User: A phenylalanine on a strand of the target, a bacterial GIY-YIG nuclease family protein, lies in the site covered by a 64-residue minibinder.

Target: MDGYYVYILASRRHGTLYVGVTNDLIRRVYEHREKLLKSFTSRHDVTRLVYFETFDDPLSAITREKQIKGWKRDYKVNIIEQSNPYWTDLYPTLV

Starting binder: SRAEKARLLKKVKSKFEEVEDLAEKTENAKLRDKGRAAFAIAVLNPTKKTLKKLEELIEELKAQ

How do the two meet?

Expert: That residue is the target's Phe52, and the binder's Ile41, Leu44 and Asn45 gather around it. The binder's second helix also reaches target Tyr51, Ser83, Asn84, Tyr86, Leu90, Thr93 and Leu94. All structures and binding effects here are inferred by computation, not observed.

User: The first round makes two substitutions in the binder's second helix, Ile41→Leu + Val43→Asn. What happens?

Expert: Ile41 rests against target Phe52, Leu90, Thr93 and Leu94, and Val43 against Ser83. Predicted affinity falls sharply, and no reliable binding mode emerges. Altered branching or added polarity could be responsible.

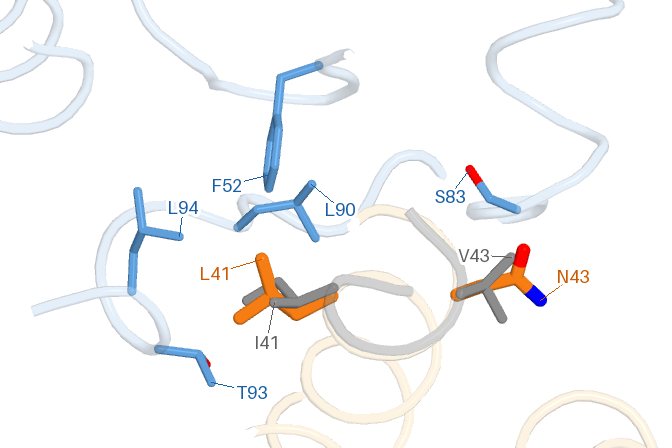
Ile41→Leu + Val43→Asn near target Phe52, Ser83 and Leu90, with old side chains gray, new ones orange and target residues blue. In every panel, a dashed line is a polar contact in that particular model; the discussion ignores those that don't recur across predictions.

User: And Ala37→Ile + Leu44→Phe, on the same helix?

Expert: Ala37 touches target Leu90 and Thr93, while Leu44 meets Tyr51, Phe52 and Ser83. Predicted affinity decreases greatly, leaving the binder's placement uncertain. Both side chains grow, so either may crowd the interface.

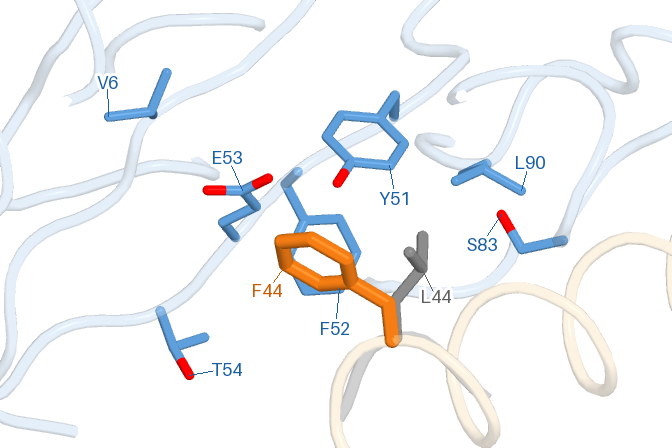
Leu44→Phe, overlaid on the earlier pose, near target Tyr51, Phe52 and Ser83.

User: What about Leu44→Ile alone?

Expert: This replaces the leucine lying against target Tyr51, Phe52 and Ser83. Predicted affinity falls steeply, with no dependable pose. Isoleucine is equally large and hydrophobic, so branching closer to the backbone probably spoils the fit.

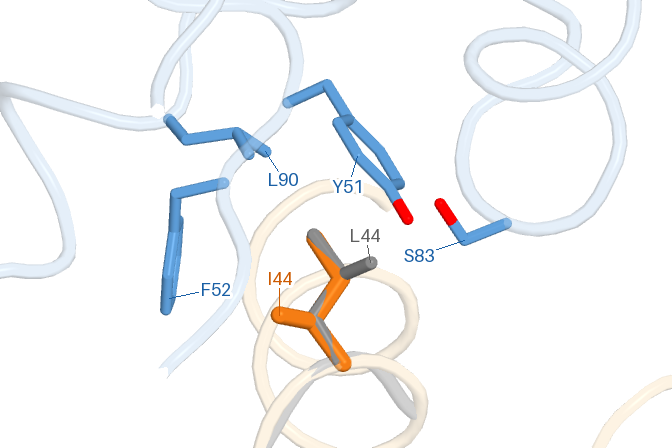
Leu44→Ile beside target Tyr51, Phe52 and Ser83.

User: How does Arg36→Lys + Lys53→Tyr fare?

Expert: Arg36, on the second helix, leans on target Tyr86; Lys53, on the third, grazes Thr93. There is a large decrease in predicted affinity, and the complex is poorly defined. Lysine lacks arginine's flat guanidinium group, which suits aromatic rings, but the new tyrosine could also be the cause.

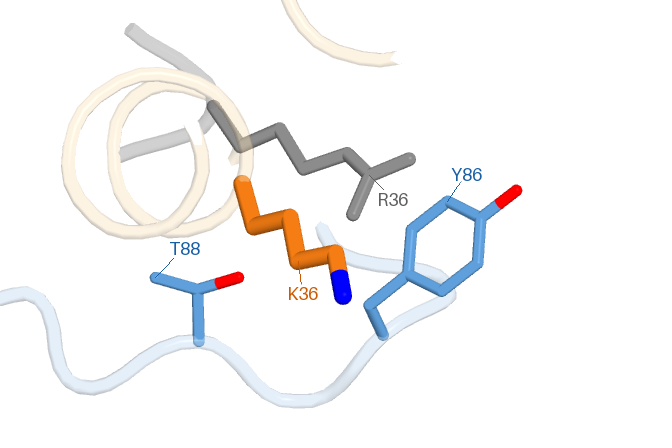
Arg36→Lys, overlaid on the earlier pose, near target Tyr86 and Thr88.

User: What does Leu44→Gln do?

Expert: The contact with target Tyr51, Phe52 and Ser83 passes to a polar side chain. Predicted affinity falls heavily, and the binder finds no convincing position. An amide is probably costly to bury against those rings.

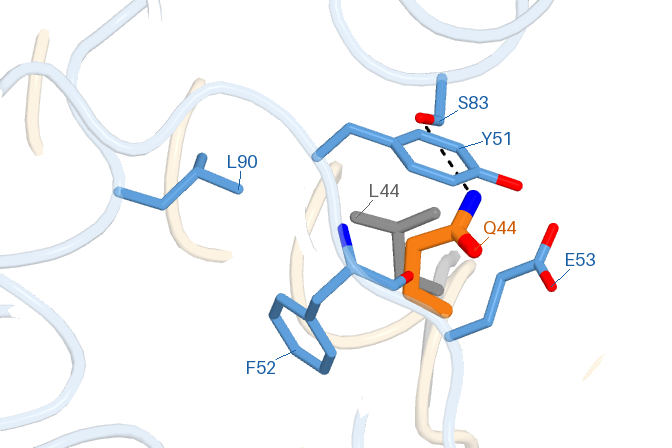
Leu44→Gln beside target Tyr51, Phe52 and Ser83.

User: And Asn45→Leu?

Expert: Asn45 sits in the loop after the second helix, touching target Phe52. Predicted affinity rises sharply, and this variant becomes the baseline, the design that subsequent substitutions build on. Leucine touches the same ring, probably offering it a better nonpolar partner.

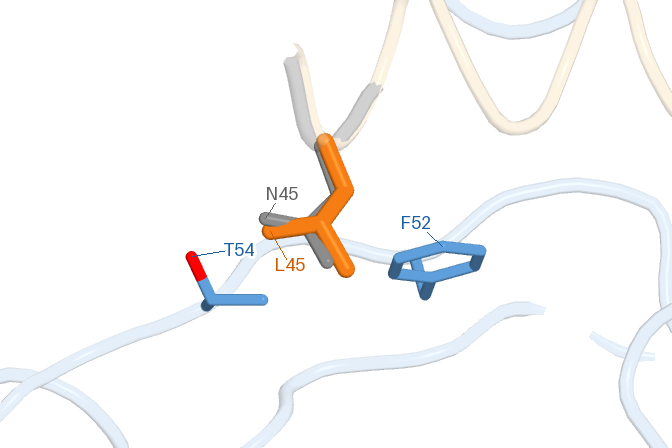
Asn45→Leu beside target Phe52 and Thr54.

User: What comes of Ala38→Asn?

Expert: Ala38, on the second helix, only brushes target Thr93. Predicted affinity decreases greatly. Asparagine makes similarly faint contact, but the binder shifts, suggesting that a larger, polar group is hard to accommodate here.

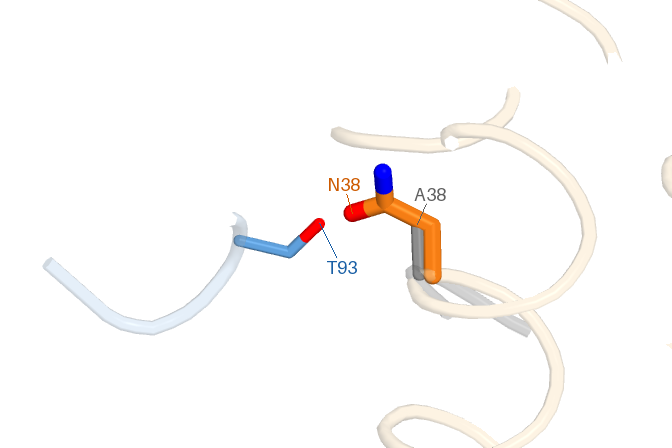
Ala38→Asn beside target Thr93.

User: How about Leu57→Val?

Expert: Leu57, on the third helix, has no lasting contact with the target. Predicted affinity increases, and Val57 joins the baseline. Valine also stays off the target, but the binder's Glu20 now lies against target Tyr86 and hydrogen-bonds to it. The effect may be indirect, through adjusted helix packing.

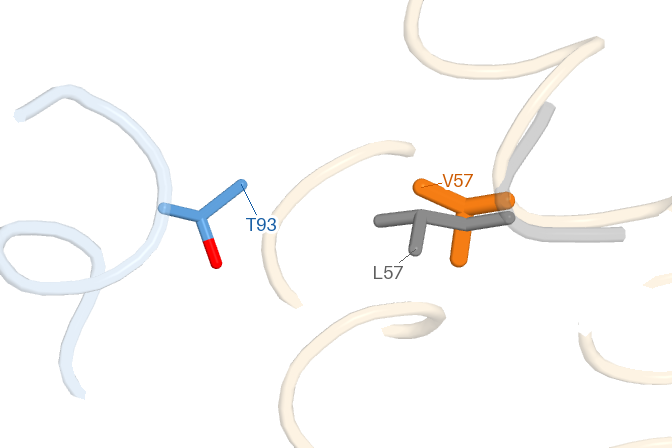
Leu57→Val with target Thr93.

User: What happens with Ala40→Phe?

Expert: Ala40, on the second helix, sits against target Asn84. Predicted affinity falls steeply, with no trustworthy pose. A ring probably cannot fit where the methyl group does.

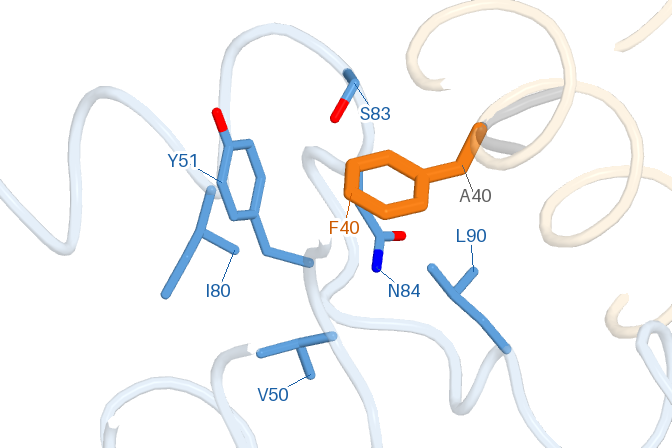
Ala40→Phe, overlaid on the earlier pose, near target Tyr51, Ser83 and Asn84.

User: And Ile41→Met?

Expert: Ile41 nestles among target Phe52, Leu90, Thr93 and Leu94. The substitution brings a large fall in predicted affinity and an uncertain placement. Flexible, unbranched methionine may match this mostly hydrophobic patch less closely.

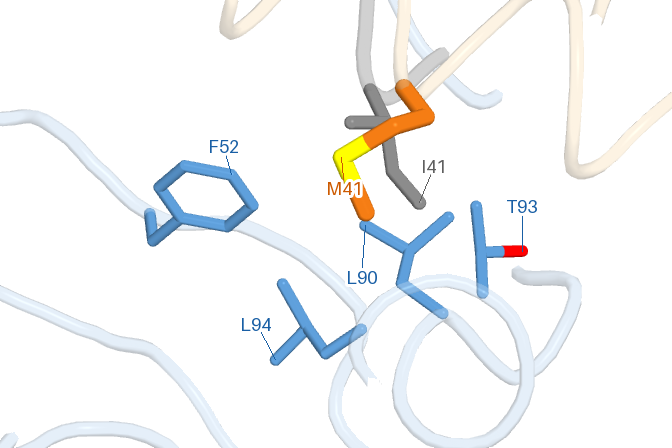
Ile41→Met among target Phe52, Leu90, Thr93 and Leu94.

User: What about Ile41→Val?

Expert: This shortens the side chain facing that same patch. Predicted affinity decreases sharply. Valine keeps isoleucine's partners, but the binder's Arg36 loses a contact with target Thr88, and its Ala37 loses Thr93. Isoleucine's full shape seems to help seat the whole helix.

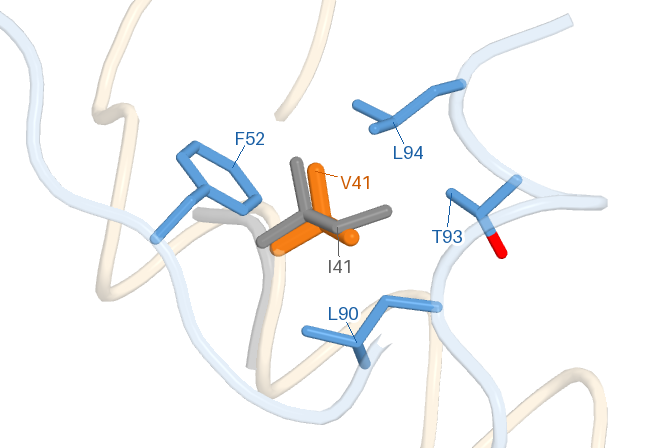
Ile41→Val among target Phe52, Leu90, Thr93 and Leu94.

User: How does the round with Leu45→Phe + Lys53→Gln go?

Expert: Leu45 lies on target Phe52, and Lys53 skims Thr93. Predicted affinity falls far below the baseline. Phe45 reaches target Thr54 as well as Phe52, while Gln53 makes no persistent contact. The ring may fit awkwardly or the lost charge may matter; the two effects cannot be separated.

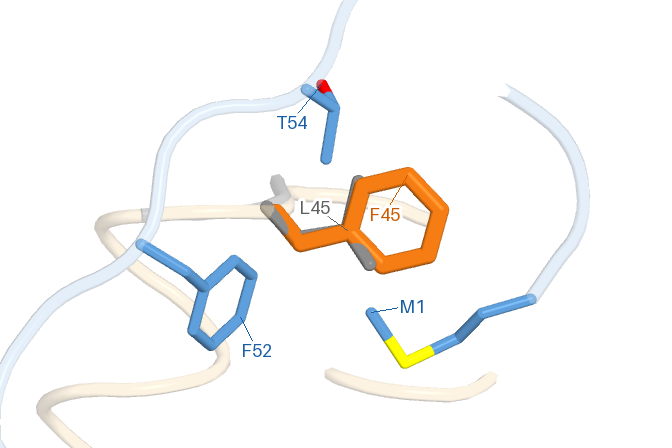
Leu45→Phe near target Met1, Phe52 and Thr54.

User: And Leu44→Tyr + Leu45→Ile?

Expert: Both leucines touch target Phe52, with Leu44 also meeting Tyr51 and Ser83. Predicted affinity decreases greatly, and no credible arrangement results. That fits the sensitivity of position 44, though Ile45 may contribute.

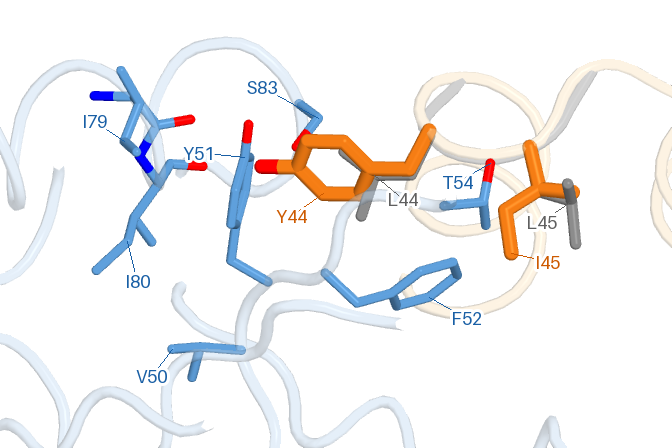
Leu44→Tyr + Leu45→Ile, overlaid on the earlier pose, near target Tyr51, Phe52 and Ser83.

User: What follows from Phe16→Arg + Val43→Thr?

Expert: Phe16, on the first helix, has no stable target contact, while Val43 touches target Ser83. Predicted affinity rises, and both substitutions enter the baseline. Arg16 remains off the interface, and Thr43 keeps the Ser83 contact. Its hydroxyl may suit that polar neighbor, but neither substitution is tested alone.

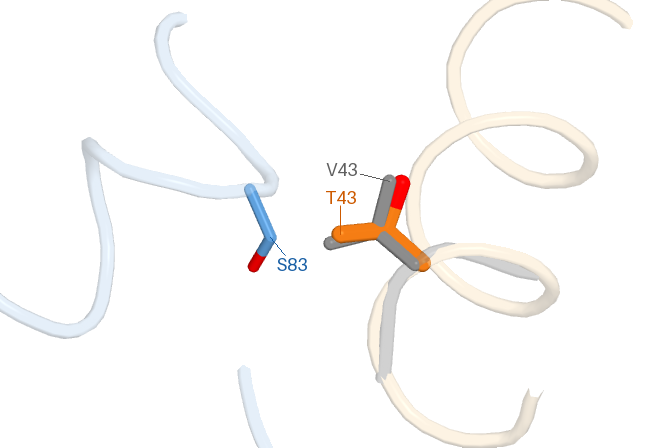
Val43→Thr beside target Ser83.

User: How about Ala37→Val?

Expert: Ala37 tucks against target Leu90 and Thr93. Predicted affinity falls sharply. Valine keeps both and adds Thr88, but the binder's Asp33 and Arg36 lose Thr88, and its Ile41 loses Phe52. The extra bulk probably props the helix away from the target.

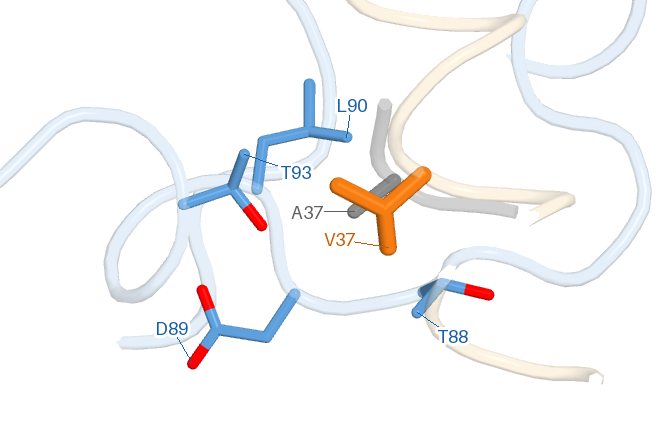
Ala37→Val near target Thr88, Leu90 and Thr93.

User: And Ala6→Lys?

Expert: Ala6 lies on the first helix, away from the target. Predicted affinity is essentially unchanged, so the baseline keeps alanine. Lysine finds no target partner either, which likely explains the tolerance.

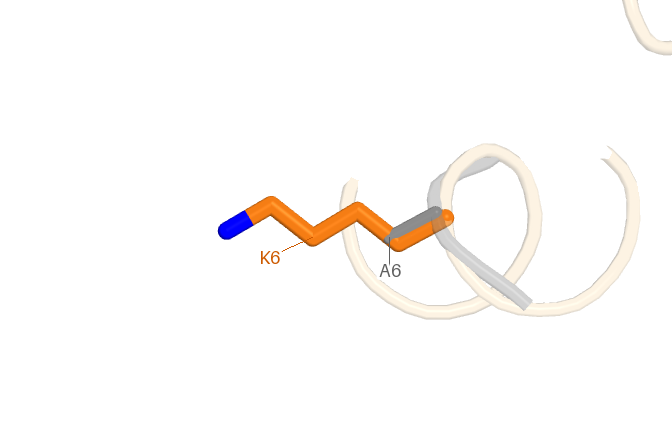
Ala6→Lys, with no target residue close enough to draw.

User: What does Arg16→Ser do?

Expert: Arg16 has no sustained contact with the target. Predicted affinity holds about level, and arginine stays. Serine also remains unengaged, suggesting that the positive charge matters little.

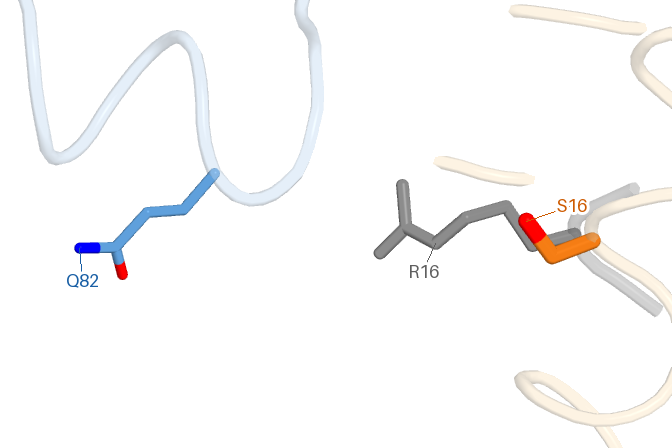
Arg16→Ser with target Gln82.

User: And Arg16→Tyr?

Expert: The same noncontacting arginine gives way to a ring. Predicted affinity barely moves, and the baseline stands. Tyrosine gains no steady partner, and the binder's Arg36 loses target Thr88 at no evident cost. This tolerance hints, without proof, that Thr43 accounts for the earlier paired gain.

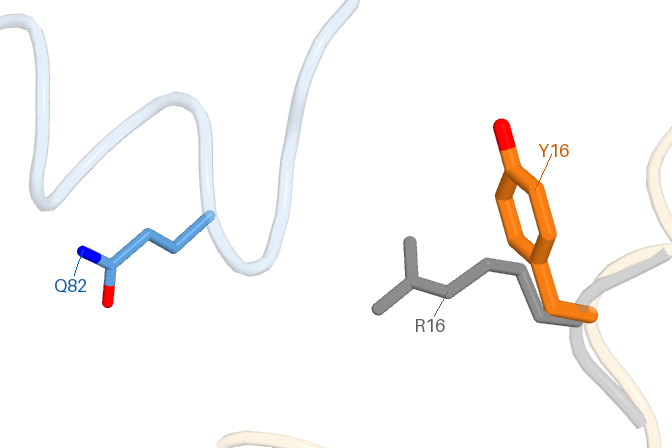
Arg16→Tyr with target Gln82.

User: Which design is best overall?

Expert: The one carrying Phe16→Arg + Val43→Thr + Asn45→Leu + Leu57→Val. Its predicted affinity is far above the start's, and its interface is modelled with confidence.

Final binder: SRAEKARLLKKVKSKREEVEDLAEKTENAKLRDKGRAAFAIATLLPTKKTLKKLEEVIEELKAQ

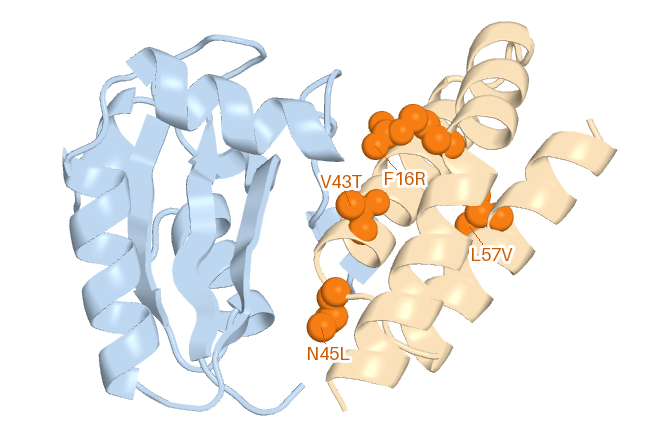
The final complex, with the target pale blue, the binder pale orange and side chains that differ from the start as orange spheres.

User: What does this target want from a binder?

Expert: The predictions favor closely fitted aliphatic side chains around target Phe52. These are the binder's Ile41, which also meets Leu90, Thr93 and Leu94; its Leu44, which also meets Tyr51 and Ser83; and its Leu45 in the loop. Shape appears to matter alongside hydrophobicity, since methionine or valine at 41 and isoleucine at 44 all sharply lower predicted affinity.

They also favor small alanines at binder positions 37, 38 and 40, near target Leu90, Thr93 and Asn84. Arginine at 36 against target Tyr86 and threonine at 43 against Ser83 have support only from paired substitutions. Away from the interface, valine is preferred to leucine at 57, while 6 and 16 tolerate the changes tried. The predictions argue against adding bulk at those interface alanines, reshaping 41 or 44, or placing polar amides at 44 or 45.